# A nanobody interface with a DUF2795 domain

The target is a DUF2795 domain-containing protein from Eubacteriales.

Target sequence: MMTKPSYPAFFHNIHRALRDVEYPITKEALLELVKDRDVRVDWNVTVPLSTMIEPIPQESFSCAADFYCRYIASLGN

Starting nanobody, numbered sequentially: QVQLQESGGGLVQPGGSLRLSCAASGSSISNYKMGWYRQPPGKQREWVATINSNGFIQYADSVKGRFAISRDNAKNTVYLQMNDLKPEDTAVYYCNAESGGPFSWGQGTQVTVSS

The two are predicted to dock like this:
């Protein structure tokens, strides 16, 4: 039985944290841009944004959708 | 849906060690990013360590060199070896799993570091 609702703002918060990104961008430039940023990923849970980006194997991102696709892939495949 | 259960918490003296376990059921963790978070008394839950399915490991600065995360996919289990424990490490420790955004959480295990 689910005991608490899913956190509805998860991807919205990631999007907002990256709203000043101009694509295309290299992973290196993206990491420098966000090096001091945290993102709220669940009820009362924040993580450094770099922890989501560093594991992504691609060296550049052509658009926001490309970033999200690569992020999701880096989690398990 | 993956279900997570932490164990191995307890009371330990400063400088001591504990090994936390997170047993998963309902799904294999092979394709999940696994992590440990902690909630100190009166504070928000904070990130401690993550390990991706390919073995990439990251630590919060406050625990680097003292804590070690590992995974054993055959046992469907994630571990957190905690060495050189300090009073500020006192918290409820939560395991989590992620495979496409929103997190799945365990129930937590209490770690108390006190003389």
């Amino acid at each position: 039985m689910m005991t608490k609702p899913s956190y509805p703002a998860f991807f919205h918060n990631i999007h907002r944290a990256l709203r000043d990104v101009e694509y295309p961008i290299t992973k290196e430039a993206l990491l420098e841009l966000v090096k001091d940023r945290d993102v709220r990923v669940d009820w009362n849970v924040t993580v450094p944004l770099s922890t989501m980006i560093e594991p992504i194997p691609q060296e550049s991102f052509s658009c926001a959708a490309d970033f999200y696709c690569r992020y999701i892939a880096s989690l398990g495949n | 849906q993956v279900q997570l259960q932490e164990s191995g918490g307890g009371l330990v003296q400063p400088g001591g060690s504990l090994r936390l376990s997170c047993a998963a059921s309902g799904s294999s963790i092979s394709n999940y990013k696994m992590g440990w978070y902690r909630q100190p008394p009166g504070k928000q839950r904070e990130w401690v360590a993550t390990i991706n399915s390919n073995g990439f490991i990251q630590y919060a600065d406050s625990v680097k060199g003292r804590f070690a995360i590992s995974r054993d996919n055959a046992k469907n289990t994630v571990y957190l070896q905690m060495n050189d424990l300090k009073p500020e490490d006192t918290a409820v420790y939560y395991c989590n799993a992620e495979s496409g955004g929103p997190f799945s959480w365990g129930q937590g295990t209490q770690v108390t570091v006190s003389s």

All structures and binding effects here are computed, and only experiments could confirm them.

## The binder's loops around target L75

Step 1 makes N52D in CDR2 and S99L in CDR3. Binder N52 hydrogen-bonds to the backbone of target S74, while S99 only grazes target L75. The predicted interaction loses strength against the baseline, the best design so far, which here is the starting one. The variant has no reliable pose. Aspartate cannot donate a hydrogen bond as asparagine can, which may matter, but the leucine could equally be responsible.

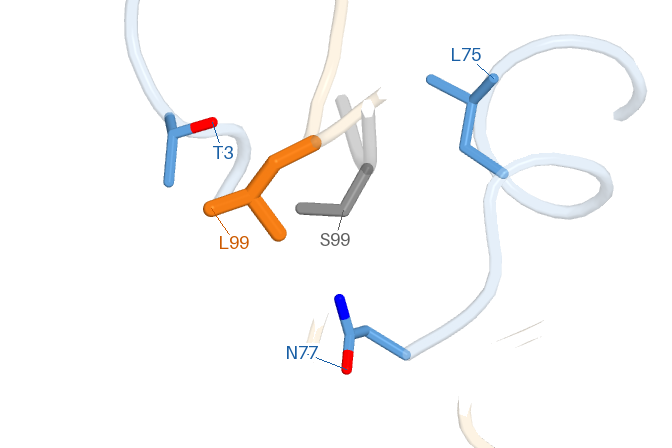
S99L near target T3, L75 and N77, with the old side chain in gray, the new one in orange and the target's residues in blue. These views use one predicted model apiece and draw its polar contacts as dashes; some don't hold up in repeat predictions, and the text doesn't count them.

Step 2 pairs S53P with P102Y. In CDR2, S53 rests against target G76 and hydrogen-bonds to its backbone; in CDR3, P102 has no lasting contact. The variant is expected to bind about as tightly as the baseline, which stays. Proline gives up that hydrogen bond but packs against target L75 and G76, and tyrosine reaches target S6. Binder F103 picks up target F10, E98 loses its packing with target L75, and R45 is no longer near the like-charged target K4. These shifts may cancel.

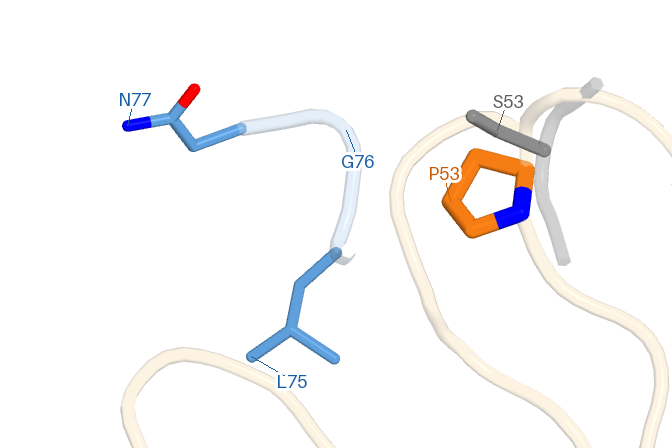
S53P beside target L75, G76 and N77.

Step 3 makes N54Q, lengthening a CDR2 side chain that has no consistent contact. Predicted affinity holds steady, and the mutation is not kept. Glutamine finds no partner either, and binder S53 loses its hydrogen bond to target G76.

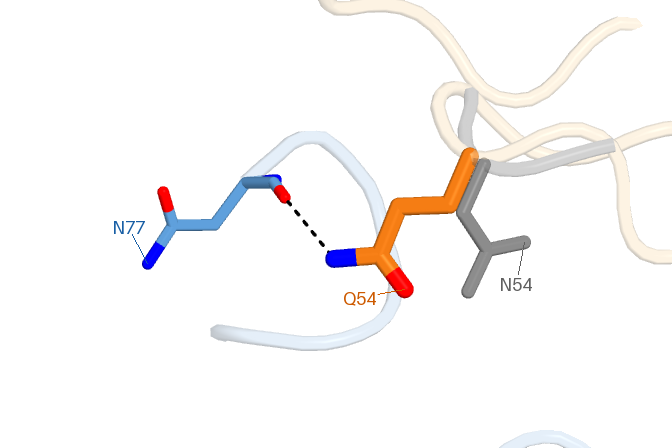
N54Q near target N77.

Step 4 makes Y32F in CDR1, where the tyrosine brushes target L75. The modelled interaction keeps roughly the strength of the baseline, which is unchanged. Phenylalanine touches L75 just as lightly, so the hydroxyl seems dispensable. Binder R45 again loses its proximity to target K4, without evident benefit.

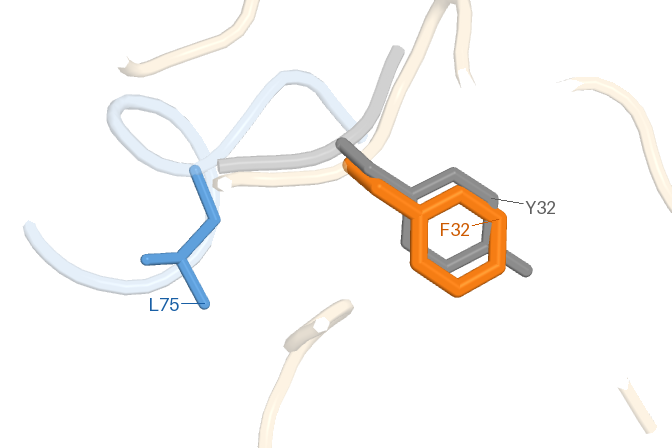
Y32F beside target L75.

Step 5 combines N31V in CDR1 with E98I in CDR3. Binder N31 skims target L75, G76 and N77, whereas E98 hydrogen-bonds to target Y71 and packs against L75. The variant is predicted to bind less tightly than the baseline and is dropped. Its placement is uncertain. Isoleucine cannot make the bond to Y71, a plausible cause, though the mutations are not separated.

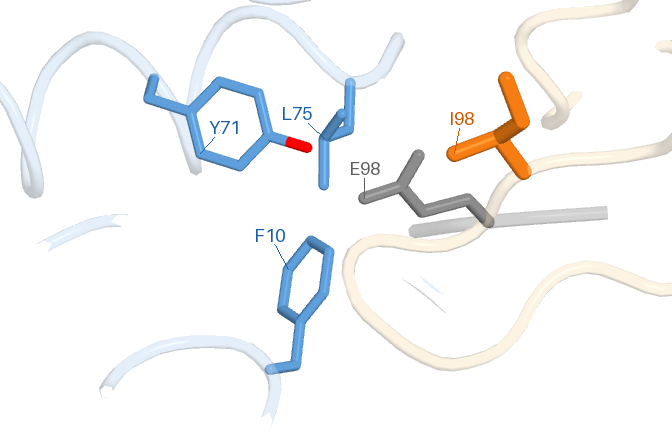
E98I among target F10, Y71 and L75.

## CDR3 positions 102 and 103

Step 6 makes P102K, replacing a proline that has no stable hold on the target. Computed affinity goes down, so proline stays. The model cannot place the variant with confidence. No lost proline contact explains this; the ring may help shape CDR3, or a positive charge may be unwelcome here.

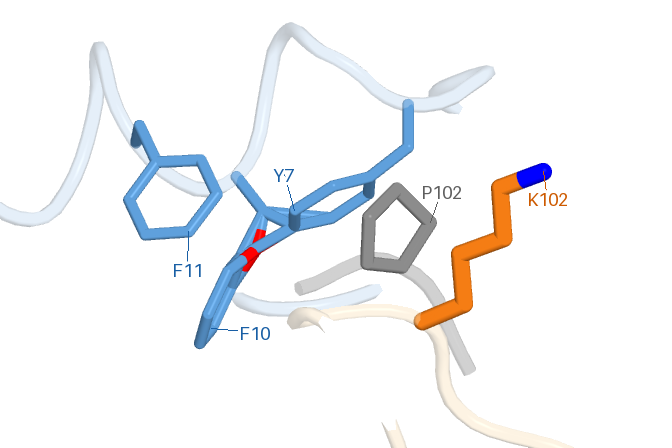
P102K near target Y7, F10 and F11.

Step 7 joins Y32F to P102T. Binder Y32 lightly touches target L75, and P102 has no regular partner. The predicted interaction loses strength, and the baseline stands. No dependable pose emerges. Since Y32F alone is neutral, suspicion falls on threonine. Charge therefore seems an incomplete explanation at 102, and proline is not indispensable, given the tyrosine tolerated in step 2.

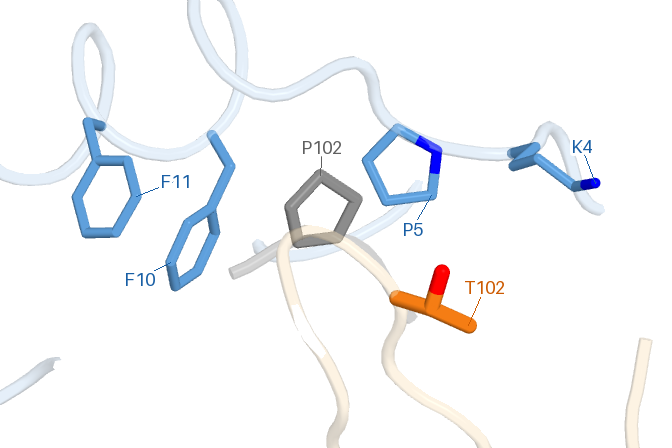
P102T near target K4, P5, F10 and F11.

Step 8 makes S53Y and F103D. Binder S53 contacts and hydrogen-bonds to target G76, and F103 lies against V41 on a target strand. The variant is expected to bind less tightly than the baseline and is set aside. Its pose is unresolved. Tyrosine may crowd the target's C-terminus, and aspartate is a poor partner for valine, so either could be at fault.

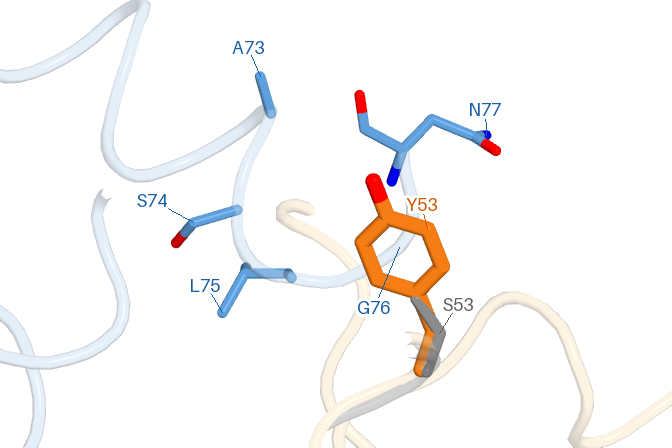
S53Y, with the variant laid onto the earlier design's pose, beside target A73, S74, L75, G76 and N77.

## CDR2 and target E54 and P55

Step 9 makes G55D and F56Y. Binder G55 has no persistent contact, and F56 packs against target E54 and P55. Predicted affinity goes up, and the variant becomes the baseline. Tyrosine keeps the same partners, while aspartate stays clear of the target. The contacts do not explain the gain, and neither mutation can claim it alone.

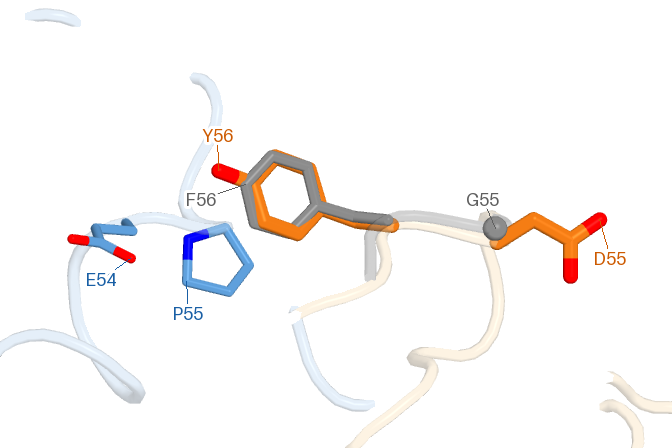
F56Y and G55D near target E54 and P55.

Step 10 makes D55G and P102R. Binder D55 has no steady partner, while P102 in this baseline rests on target S6. The modelled interaction loses a great deal of strength, and both mutations are discarded. No credible pose remains. Arginine echoes the result with lysine at 102, but undoing G55D may also contribute.

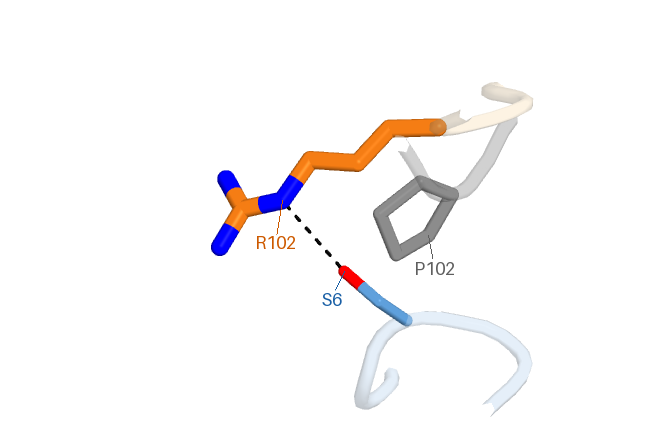
P102R beside target S6.

Step 11 combines S53G with Y56R. Binder S53 now only grazes target L75 and G76, and Y56 packs against target E54 and P55. The variant is predicted to bind more tightly and takes over as the baseline. Backbone-to-backbone hydrogen bonds form between binder G53 and target L75, and between binder S30 and target N77. Arginine keeps only the packing with P55, and binder Q58 loses its hydrogen bonds to target T51 and E54. Glycine may let the main chains approach more closely, although this step does not isolate it.

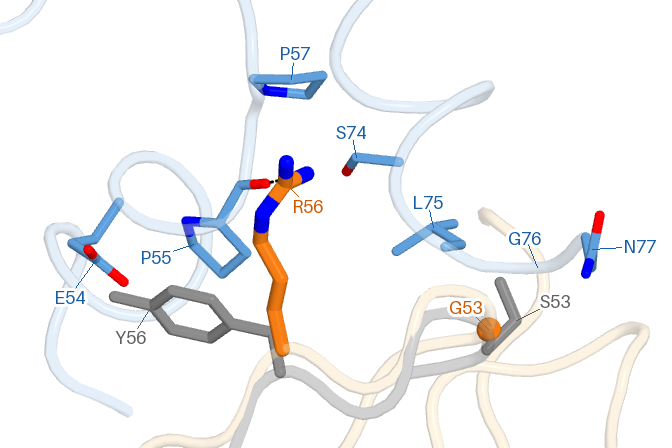
S53G and Y56R with target E54, P55, P57, S74, L75, G76 and N77.

## The target's C-terminus and the F10 patch

Step 12 makes S30T and K33L in CDR1. Binder S30 pairs backbone to backbone with target N77. Binder K33 does the same with target L75, packs against it, and hydrogen-bonds to the backbone of target T51. Computed affinity goes down sharply, leaving the baseline in place. The variant cannot be positioned reliably. Leucine lacks the amine that probably reaches T51, though threonine's branch could also disturb the pairing with N77.

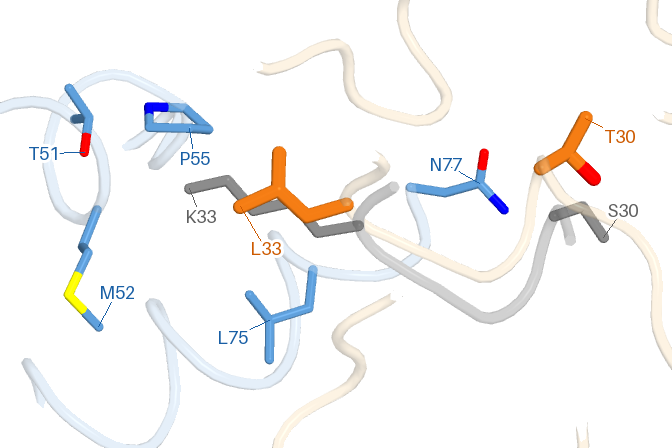
K33L and S30T with target T51, M52, P55, L75 and N77.

Step 13 makes G101A in CDR3, where glycine brushes target F10 and F11. The predicted interaction becomes much weaker, so glycine stays. There is no trustworthy pose. Even a methyl group may be too much beside these rings, or the loop may need a backbone conformation that favors glycine.

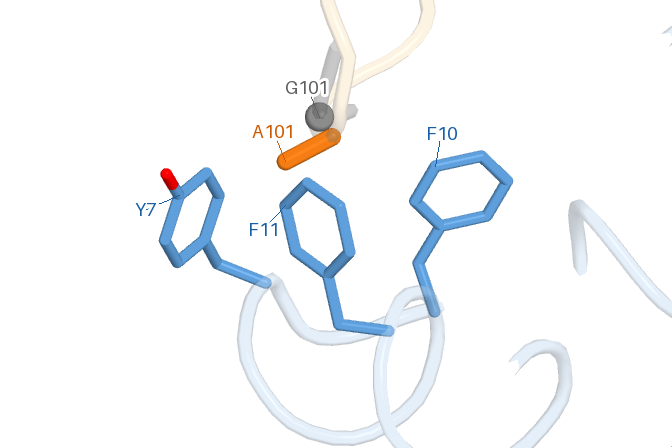
G101A near target Y7, F10 and F11.

Step 14 revisits N54Q, with binder N54 now just touching target N77. The variant is expected to bind more tightly and becomes the baseline. Glutamine hydrogen-bonds to the backbone of target A73 and G76 and packs against S74, while binder Q58 regains its bond to target E54. The same mutation is neutral in step 3, so the intervening CDR2 changes, perhaps G53 especially, seem to bring the longer amide within reach.

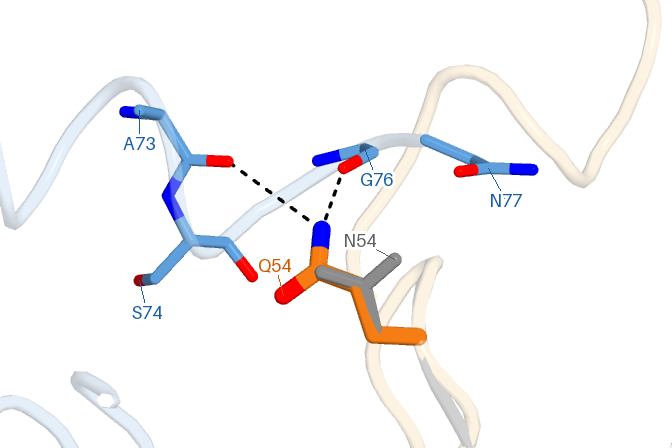
N54Q with target A73, S74, G76 and N77.

Step 15 makes E98Y, replacing the glutamate that hydrogen-bonds to target Y71 and lies against L75. Predicted affinity goes down steeply, and glutamate is retained. Tyrosine packs against target F10 and L75 but makes no bond to Y71, and binder Q54 loses its packing with target S74. Together with step 5, this suggests that hydrophobic contact cannot replace the carboxylate's hydrogen bond.

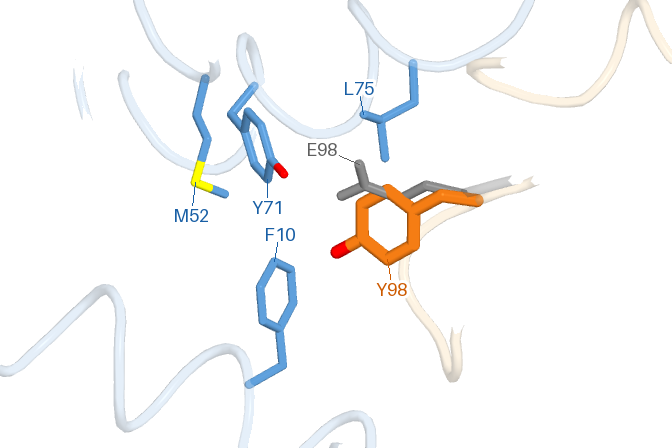
E98Y among target F10, M52, Y71 and L75.

## Binder positions 56 and 31

Step 16 makes R56Y, where the arginine now only skims target P55 and P57. The modelled interaction gains strength, and this variant is the new baseline. Tyrosine packs against target E54 and P55, and binder Q58 recovers its bond to the backbone of target T51, although Q54 loses its packing with target S74. A flat ring probably covers this surface better than a flexible, charged chain. By inference, the gain in step 11 comes from S53G.

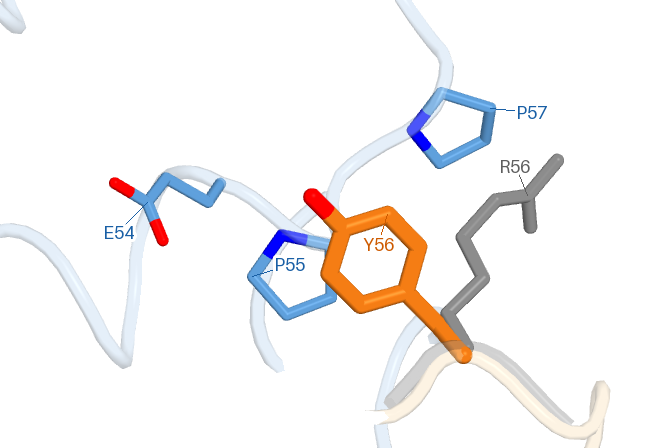
R56Y beside target E54, P55 and P57.

Step 17 pairs N31D with Y56S. Binder N31 grazes target G76, and Y56 covers target E54 and P55. The variant is predicted to bind less tightly than the baseline and is not kept. Aspartate brushes target G76 and N77, while serine packs only against P55. Binder Q58 loses its bond to target T51, and Q54 gains one to the backbone of target A73. Losing the ring is the likelier cause.

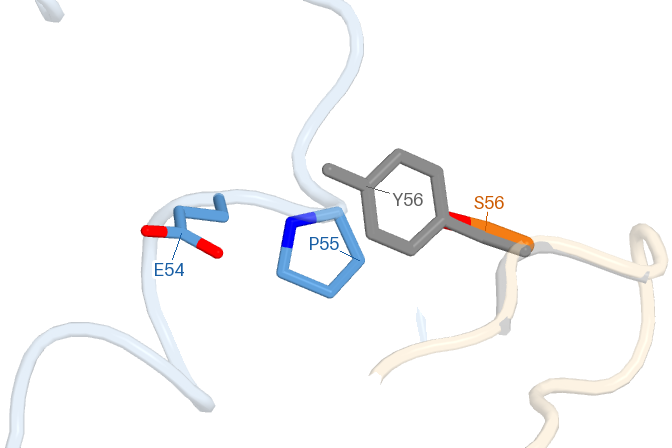
Y56S beside target E54 and P55.

Step 18 makes N31D alone, at the asparagine that lightly touches target G76. Computed affinity holds steady, as does the baseline. Aspartate makes only glancing contact with target G76 and N77. This points to Y56S as the source of the loss in step 17.

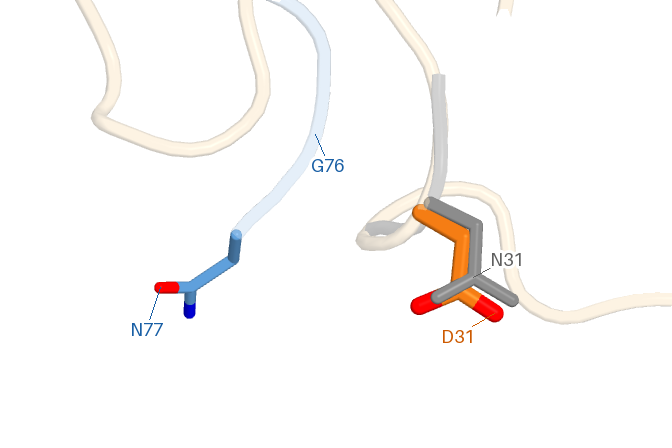
N31D near target G76 and N77.

Step 19 makes N31Q, lengthening the same side chain beside target G76. The predicted interaction keeps about the same strength, and asparagine stays. Glutamine also merely skims target G76 and N77, suggesting that this position lies at the rim of the interface.

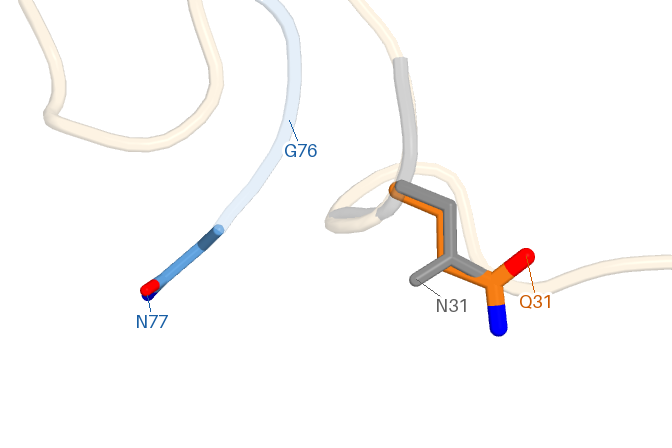
N31Q near target G76 and N77.

## What this target wants

The best design is the one from step 16. It carries S53G, N54Q, G55D and F56Y, all in CDR2, has a confidently modelled interface, and is predicted to bind far better than the starting nanobody.

Final sequence: QVQLQESGGGLVQPGGSLRLSCAASGSSISNYKMGWYRQPPGKQREWVATINGQDYIQYADSVKGRFAISRDNAKNTVYLQMNDLKPEDTAVYYCNAESGGPFSWGQGTQVTVSS

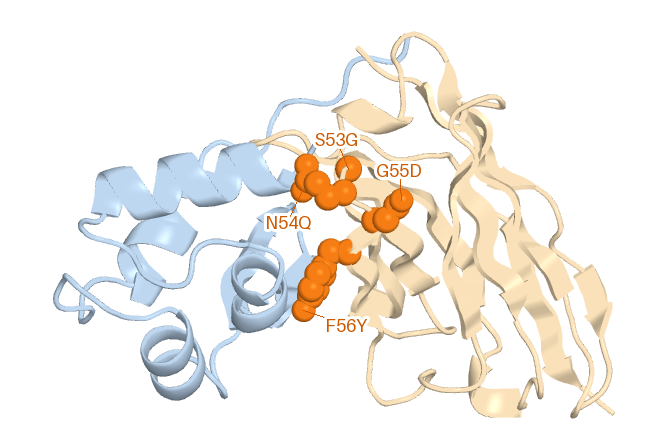
The whole final complex, with the target in pale blue, the binder in pale orange and the side chains that differ from the start as orange spheres.

The predictions favor a binder that hydrogen-bonds to the main chain at the target's C-terminus. Binder S30 pairs with target N77, K33 and G53 with L75, N52 with S74, and Q54 with G76. Glycine suits position 53, and glutamine at 54 helps only in the altered CDR2. Binder D55 is retained, but its own contribution is unknown.

They also favor an aromatic ring at binder position 56 over target E54 and P55, and a glutamate at 98 bonded to target Y71. Binder K33 and Q58 add hydrogen bonds to the backbone of target T51, and Q58 also bonds to target E54.

On the target's strands, binder Y37, R45, W47, F103 and W105 cover V41, V45, V47 and P48, with W105 also bonding to target D42. These framework residues are never varied, so the case for keeping them rests on contacts alone.

The predictions argue against arginine or serine at binder position 56, tyrosine at 98, alanine at 101, and lysine or probably threonine and arginine at 102. N52D, K33L, S53Y, E98I and F103D are suspect, but each is tested only alongside another mutation. Aspartate or glutamine at 31 and phenylalanine at 32 are tolerated, with no predicted gain.